The target is a Cupin 2 conserved barrel domain-containing protein from Agaricales, possibly a single domain of it: MTQNLPESISIAKGVTMTFLKNAEYVTRVTFTGDADCEGLFVPFHWHETHDEIMRIESGQIKIAMGSTPYKVYTPEDGEVFIPKGTPHSLMSVKGIPTVVMERTVPMDGSKELFFRNLFAIRGGPLGSLLPVMQVFYYGDGMPTFPIHIPWLEKAFVTLLGYYIAPLLGYQLKYPDLKKTS

The starting design is a 71-residue minibinder: SEEEEKEKAAIEKQLEANKKMLEARGDPEKVHEIQQEFVKYVKENGVSLRALIPLAILGFIAFLESFNLLN

Backbone model:
Amino acid sequence: MTQNLPESISIAKGVTMTFLKNAEYVTRVTFTGDADCEGLFVPFHWHETHDEIMRIESGQIKIAMGSTPYKVYTPEDGEVFIPKGTPHSLMSVKGIPTVVMERTVPMDGSKELFFRNLFAIRGGPLGSLLPVMQVFYYGDGMPTFPIHIPWLEKAFVTLLGYYIAPLLGYQLKYPDLKKTS
Amino acid sequence: SEEEEKEKAAIEKQLEANKKMLEARGDPEKVHEIQQEFVKYVKENGVSLRALIPLAILGFIAFLESFNLLN
Repeated sequence: MTQNLPESISIAKGVTMTFLKNAEYVTRVTFTGDADCEGLFVPFHWHETHDEIMRIESGQIKIAMGSTPYKVYTPEDGEVFIPKGTPHSLMSVKGIPTVVMERTVPMDGSKELFFRNLFAIRGGPLGSLLPVMQVFYYGDGMPTFPIHIPWLEKAFVTLLGYYIAPLLGYQLKYPDLKKTS
Repeated sequence: SEEEEKEKAAIEKQLEANKKMLEARGDPEKVHEIQQEFVKYVKENGVSLRALIPLAILGFIAFLESFNLLN
């Protein structure tokens, strides 16, 4: 059964995520770049089974991968490839209107599932560790600790997100999204 | 023992790094630099497996603090 979900969601003040159907990219994120635009900071994390590919359609985004410093990416950089297993972090550039596209390999609906559930958490990603870890577990997401220990980070997500969160009554709002081609 | 002294020193270094990261929250580039300096320290000084768990816990606390900057 196909759910009737909004195509776009507000993920922060001045920041909108649009889910694309039957397209090369799964998401388009738009930053207004206004003075009151909150922007976006995505802390270091990694994916076990998905490569991430980003394209800056307009504007700028800062990305750090592994131990490298943050680097500014623009449309001239083309597709930015983030291999599976690679810790990475993103942050918006204040005051610059920006459009960023993302796709994954494979394209299996996992990214949309992750984002729709993440931004459906009451109170947002802050202050709600168990439901966030639950979303991470099902969305192929692992936090990266300052000392990056992949098995420990995966064990953490598995314990909190897969075992503990359901025992305490947390459930994903969207446990399965029907893929549309 | 020499191993215990190395472990104590690594824990103290992590606590120092966490303090610096807390002072630099709101500046993810600075937080990243501080974290990478600590990682370099651990690699250069050879930290035992038994010390990795408390270091991961301390780093996890710093991650939770950083996570509060997600807007």

The site consists largely of target loops. The binder's second helix lies against target F41, F44, K62, S67, Y70, M91, P146 and I147, while its third helix meets target P43, F145 and F156. All structures and effects on binding described here are computational predictions, and none has been measured. Each candidate adds mutations to the template, the best binder so far, which is initially the starting design.

## Candidate 1: H32F/L55V

Binder H32, in helix 2, rests against target F44, S67 and Y70 and hydrogen-bonds to the backbone of T68. Binder L55, in helix 3, grazes target I147. With H32F/L55V the modelled interface deteriorates, and the binder cannot be placed reliably. Phenylalanine cannot make histidine's hydrogen bond, a plausible cause, although L55V may contribute.

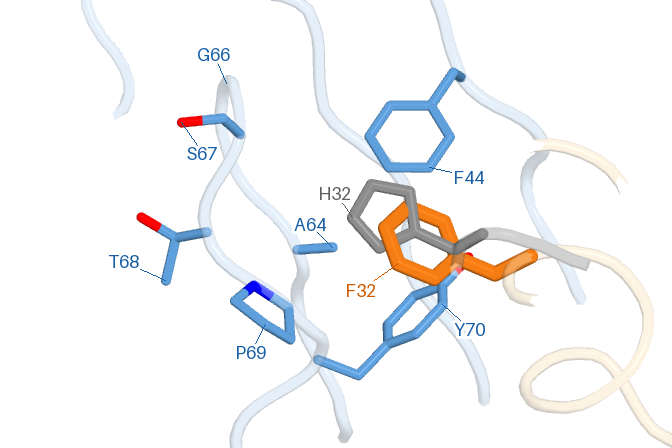
H32F is shown near target F44, S67, T68 and Y70, with the old side chain gray, the new one orange and target residues blue. Here and below, any dashes link polar atoms that lie close in one sampled model; the discussion ignores those that don't recur across predictions.

## Candidate 2: Q35E/L69G

Q35E adds a charge where helix 2 contacts target P146, and L69G removes a side chain in the binder's tail that touches target F41. The modelled interface is essentially unchanged, so the template stays. E35 still meets target P146, perhaps because glutamate has glutamine's shape. G69 has no stable partner, suggesting that the leucine contact is dispensable.

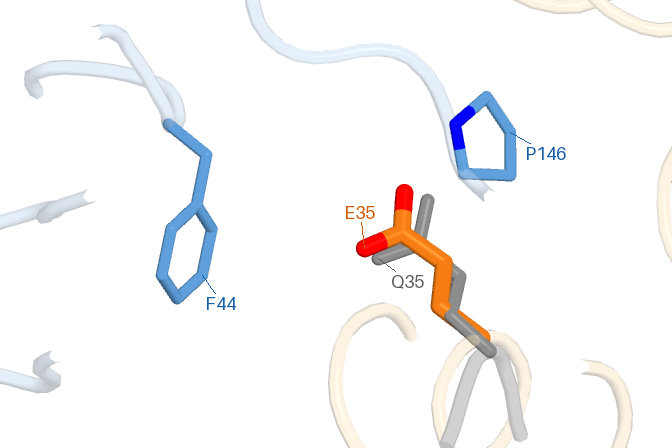
Q35E is shown beside target F44 and P146.

## Candidate 3: Q36F/A62G

In helix 2, binder Q36 lies against target S67, whereas A62 in helix 3 makes no lasting contact. Q36F/A62G causes the modelled interface to deteriorate sharply, leaving no dependable placement. An aromatic ring may fit poorly beside the small polar serine, and glycine may loosen the helix, but the effects are not separated.

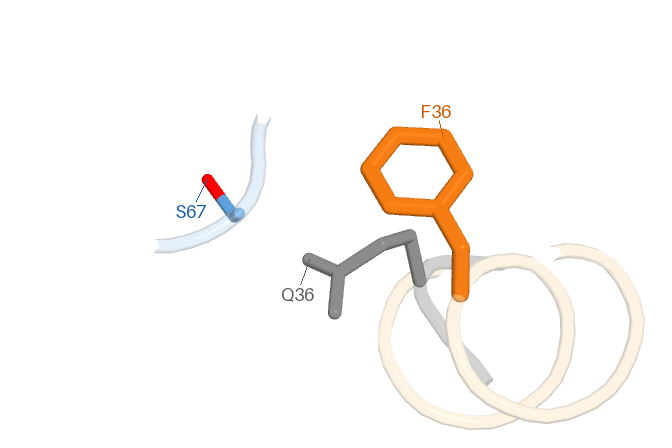
Q36F is shown next to target S67.

## Candidate 4: N68Q

N68Q lengthens an amide in the binder's tail that has no consistent target partner. The modelled interface holds level, and the mutation is not kept. Q68 is equally unengaged, which may explain the result. Contacts from binder P28 to target Y70 and binder H32 to target S67 lapse without evident cost.

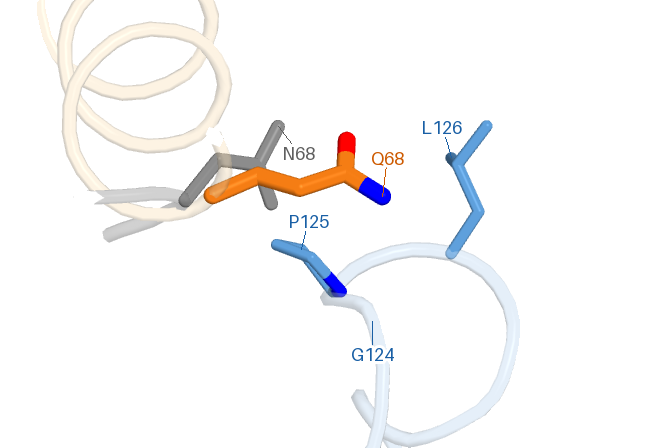
N68Q is shown with target G124, P125 and L126.

## Candidate 5: Q36Y

Q36Y alone replaces the glutamine beside target S67 with tyrosine. The modelled interface deteriorates severely. The complex is too uncertain to read new contacts from, but a rigid, bulky ring seems unsuitable here even when it carries a hydroxyl.

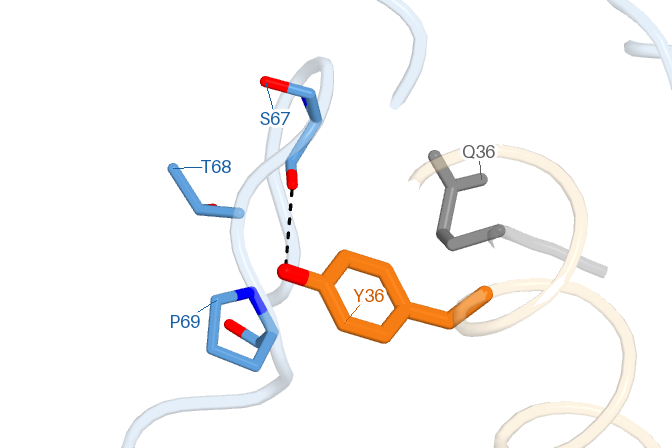
Q36Y is shown alongside target S67, T68 and P69.

## Candidate 6: G59R/F60V

G59R/F60V alters neighbours in helix 3, where G59 skims target P146 and F60 sits against target F145 and F156. There is little net change in the modelled interface, and the template is retained. The binder shifts, with R59 reaching target P146 and V60 keeping both aromatic partners. Binder L64 gains target L129 while binder P28 loses target Y70, so gains and losses may cancel.

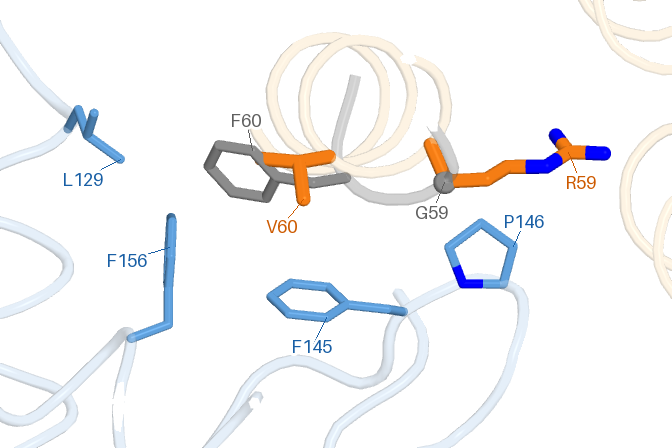
G59R/F60V is shown among target L129, F145, P146 and F156.

## Candidate 7: Q36D

Q36D puts a shorter, acidic side chain where glutamine meets target S67. Here the modelled interface deteriorates, and the binder's position becomes uncertain. Since aspartate and the aromatic rings all fare poorly, this position probably favors glutamine's combination of reach, flexibility and neutral polarity.

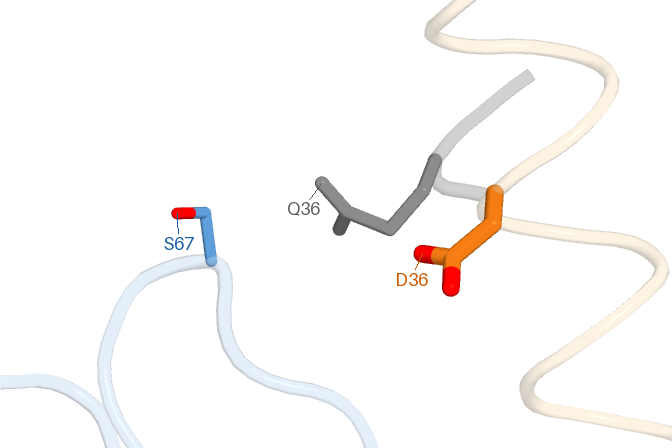
Q36D is shown beside target S67.

## Candidate 8: F67V

Binder F67, at the end of helix 3, has no persistent target contact. F67V leaves the modelled interface about where it was and is not adopted. The valine brushes target P43 and L126, and binder L70 picks up target F41. These gains may offset the loss of the same contacts that lapse in candidate 4.

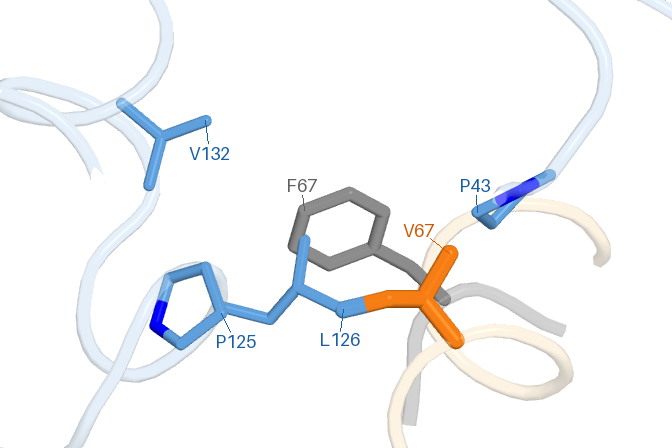
F67V is shown with target P43, P125, L126 and V132.

## Candidate 9: Q35E/G59P

Q35E/G59P changes two binder residues near target P146, which Q35 contacts and G59 only grazes. The modelled interface deteriorates, with no trustworthy arrangement of the chains. Proline inside helix 3 is the likelier cause, since it disrupts helical hydrogen bonding and Q35E is tolerated in candidate 2, but neither mutation is tested alone.

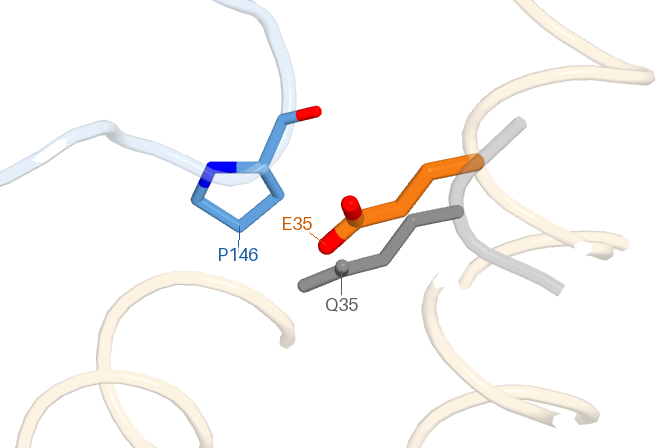
Q35E is shown next to target P146.

## Candidate 10: F38V/N68G

F38V shrinks a helix 2 residue that leans on target I147, and N68G removes the unengaged amide in the tail. The modelled interface improves greatly, and this candidate becomes the template. V38 scarcely reaches target I147, and G68 remains free. Binder Q36 gains a hydrogen bond to target S67, while binder H32 loses contact with that serine. Less bulk or a more flexible tail might let the binder settle better, but neither mutation can be credited separately.

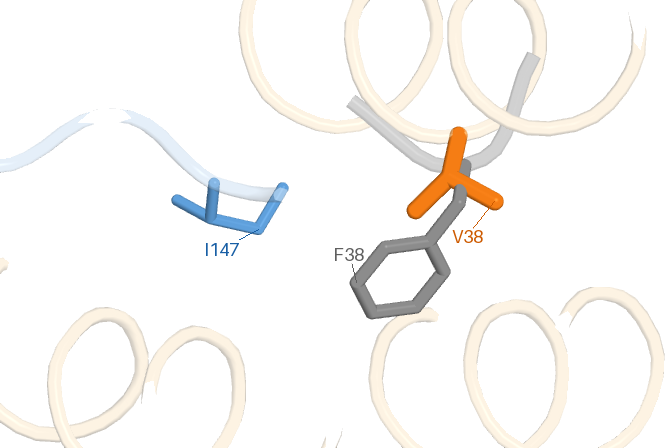
F38V is shown beside target I147.

## Candidate 11: E44K/F60V

E44K reverses a helix 2 charge with no regular target partner, and F60V trims the ring that meets target F145 and F156. Against the new template, the modelled interface deteriorates markedly. V60 keeps both partners and K44 gains none. Binder H32 and F67 gain contacts with target S67 and P43 respectively, but binder Q36 loses its hydrogen bond and binder I53 leaves target W151. Because F60V is tolerated in candidate 6, the cause may be the charge reversal, or a cost of valine that depends on its surroundings.

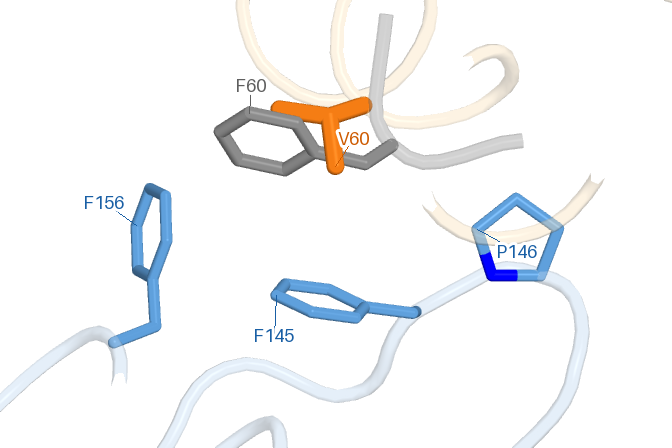
F60V is shown with target F145, P146 and F156.

## Candidate 12: Q35A/A56F

Binder Q35 contacts target P146, and A56 in helix 3 nestles among target F145, I147 and I149. Under Q35A/A56F the modelled interface deteriorates steeply, and no reliable complex emerges. Phenylalanine may overfill a space suited to alanine, while shortening Q35 may sacrifice a useful contact.

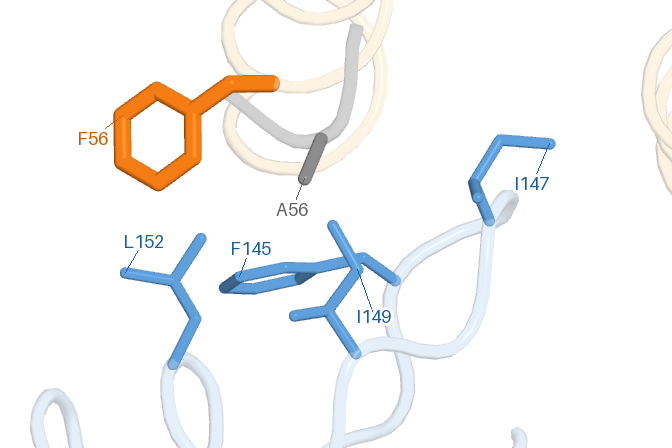
A56F is shown among target F145, I147, I149 and L152.

## Candidate 13: Q35I

Q35I exchanges the glutamine against target P146 for a branched hydrophobic residue. This is enough for the modelled interface to deteriorate greatly, leaving new contacts unresolved. Given the earlier tolerance of glutamate, the position may need a slender side chain with a polar tip.

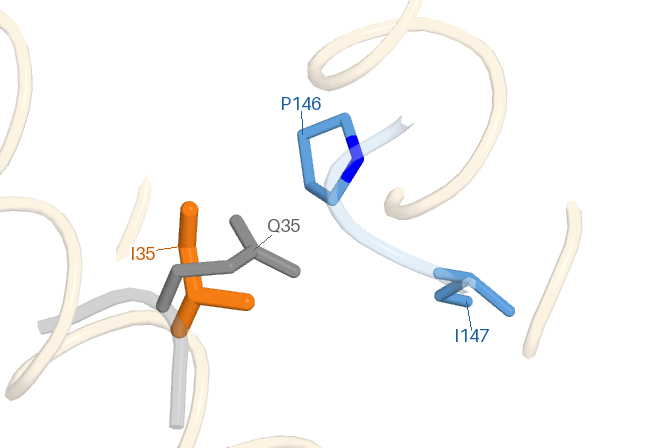
Q35I is shown near target P146 and I147.

## Candidate 14: P28D/F63L

P28D replaces a helix 2 proline touching target F41 and M91, and F63L replaces the helix 3 ring against target P43. The modelled interface deteriorates heavily, and the binder has no well-defined placement. A charge beside hydrophobic residues and the loss of ring contact with a proline are both plausible reasons.

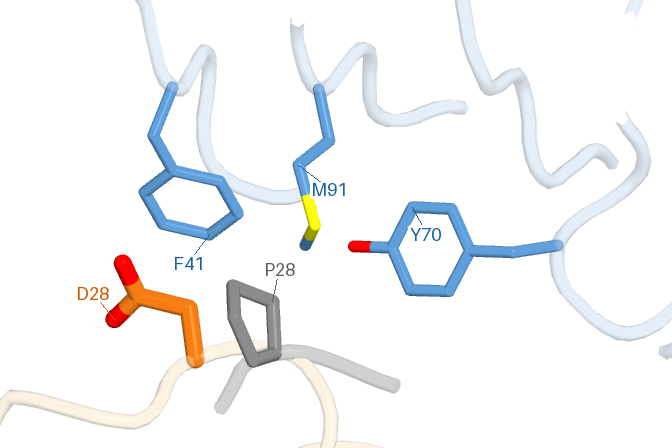
P28D is shown with target F41, Y70 and M91.

## Candidate 15: F63Y

F63Y adds a hydroxyl to the binder ring that rests on target P43. The modelled interface improves, and the mutation joins F38V/N68G in the template. Y63 keeps target P43, adds P146 and hydrogen-bonds to the backbone of target F44, while binder H32 regains target S67. The hydroxyl probably supplies a polar anchor while preserving the ring's fit.

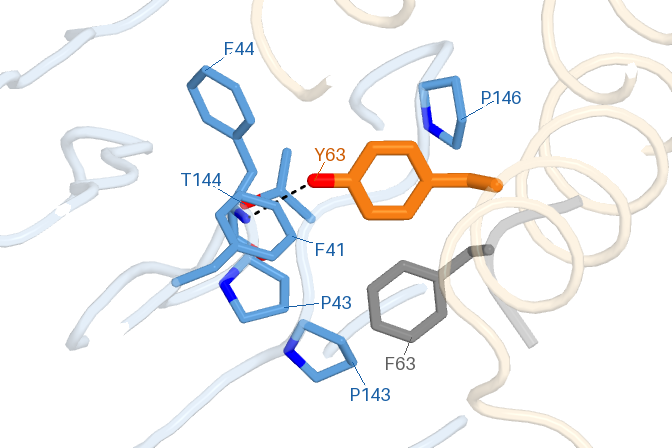
F63Y is shown among target F41, P43, F44 and P146.

## Candidate 16: Q35L/A56L

Q35L/A56L introduces leucines where binder Q35 meets target P146 and binder A56 meets target F145 and I147. The modelled interface deteriorates substantially. L35 retains target P146, L56 touches target P146, I147 and I149, and binder V39 and L70 gain hydrophobic contacts. However, binder P28 loses target Y70, and binder H32 loses both target S67 and its hydrogen bond to T68. Extra bulk at one patch may lever helix 2 away from the other, though either leucine could be responsible.

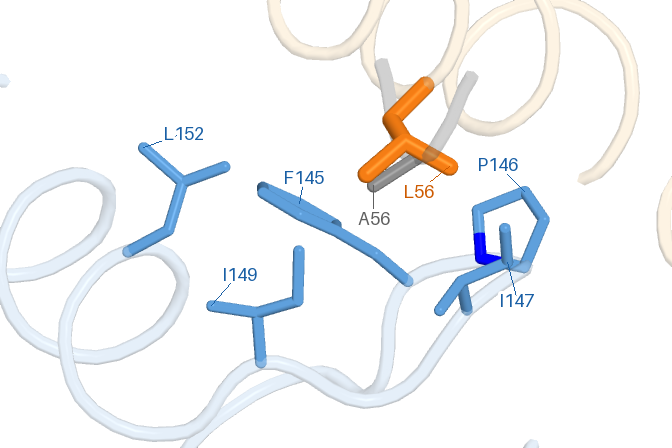
A56L is shown with target F145, P146, I147 and I149.

## The final design and the target's preferences

The best design is candidate 15, carrying F38V/F63Y/N68G: SEEEEKEKAAIEKQLEANKKMLEARGDPEKVHEIQQEVVKYVKENGVSLRALIPLAILGFIAYLESFGLLN

Its interface is confidently predicted and, in the models, greatly improved over the start.

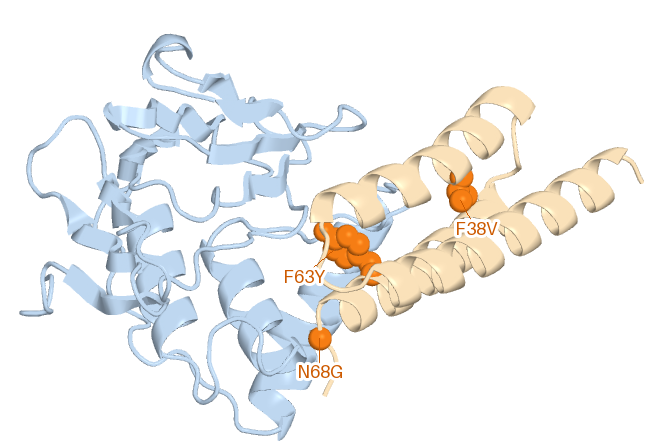
The final complex is shown with the target pale blue, the binder pale orange and the side chains that differ from the start as orange spheres.

The predictions favor a binder that combines hydrophobic contact with well-placed polar groups. On helix 2, P28 covers target F41, Y70 and M91, and binder E29 forms a salt bridge with target K62. Histidine at 32 bonds to the target T68 backbone, glutamine at 36 bonds to target S67, and position 35 suits glutamine, or possibly glutamate, against target P146.

On helix 3, hydrophobic I53, L55 and F60 meet target W151, I147 and the F145 and F156 pair respectively. The models favor a small alanine at 56 and a tyrosine at 63, whose hydroxyl can reach the target backbone. Valine at 38 and glycine at 68 are supported only as a pair.

The clearest predicted liabilities are tyrosine or aspartate at binder position 36 and isoleucine at 35. Paired mutations also caution against bulk at 56, phenylalanine at 32, an acid at 28 and proline within helix 3. Added hydrophobic contact appears to be a poor trade when it displaces the hydrogen bonds to the target's loops.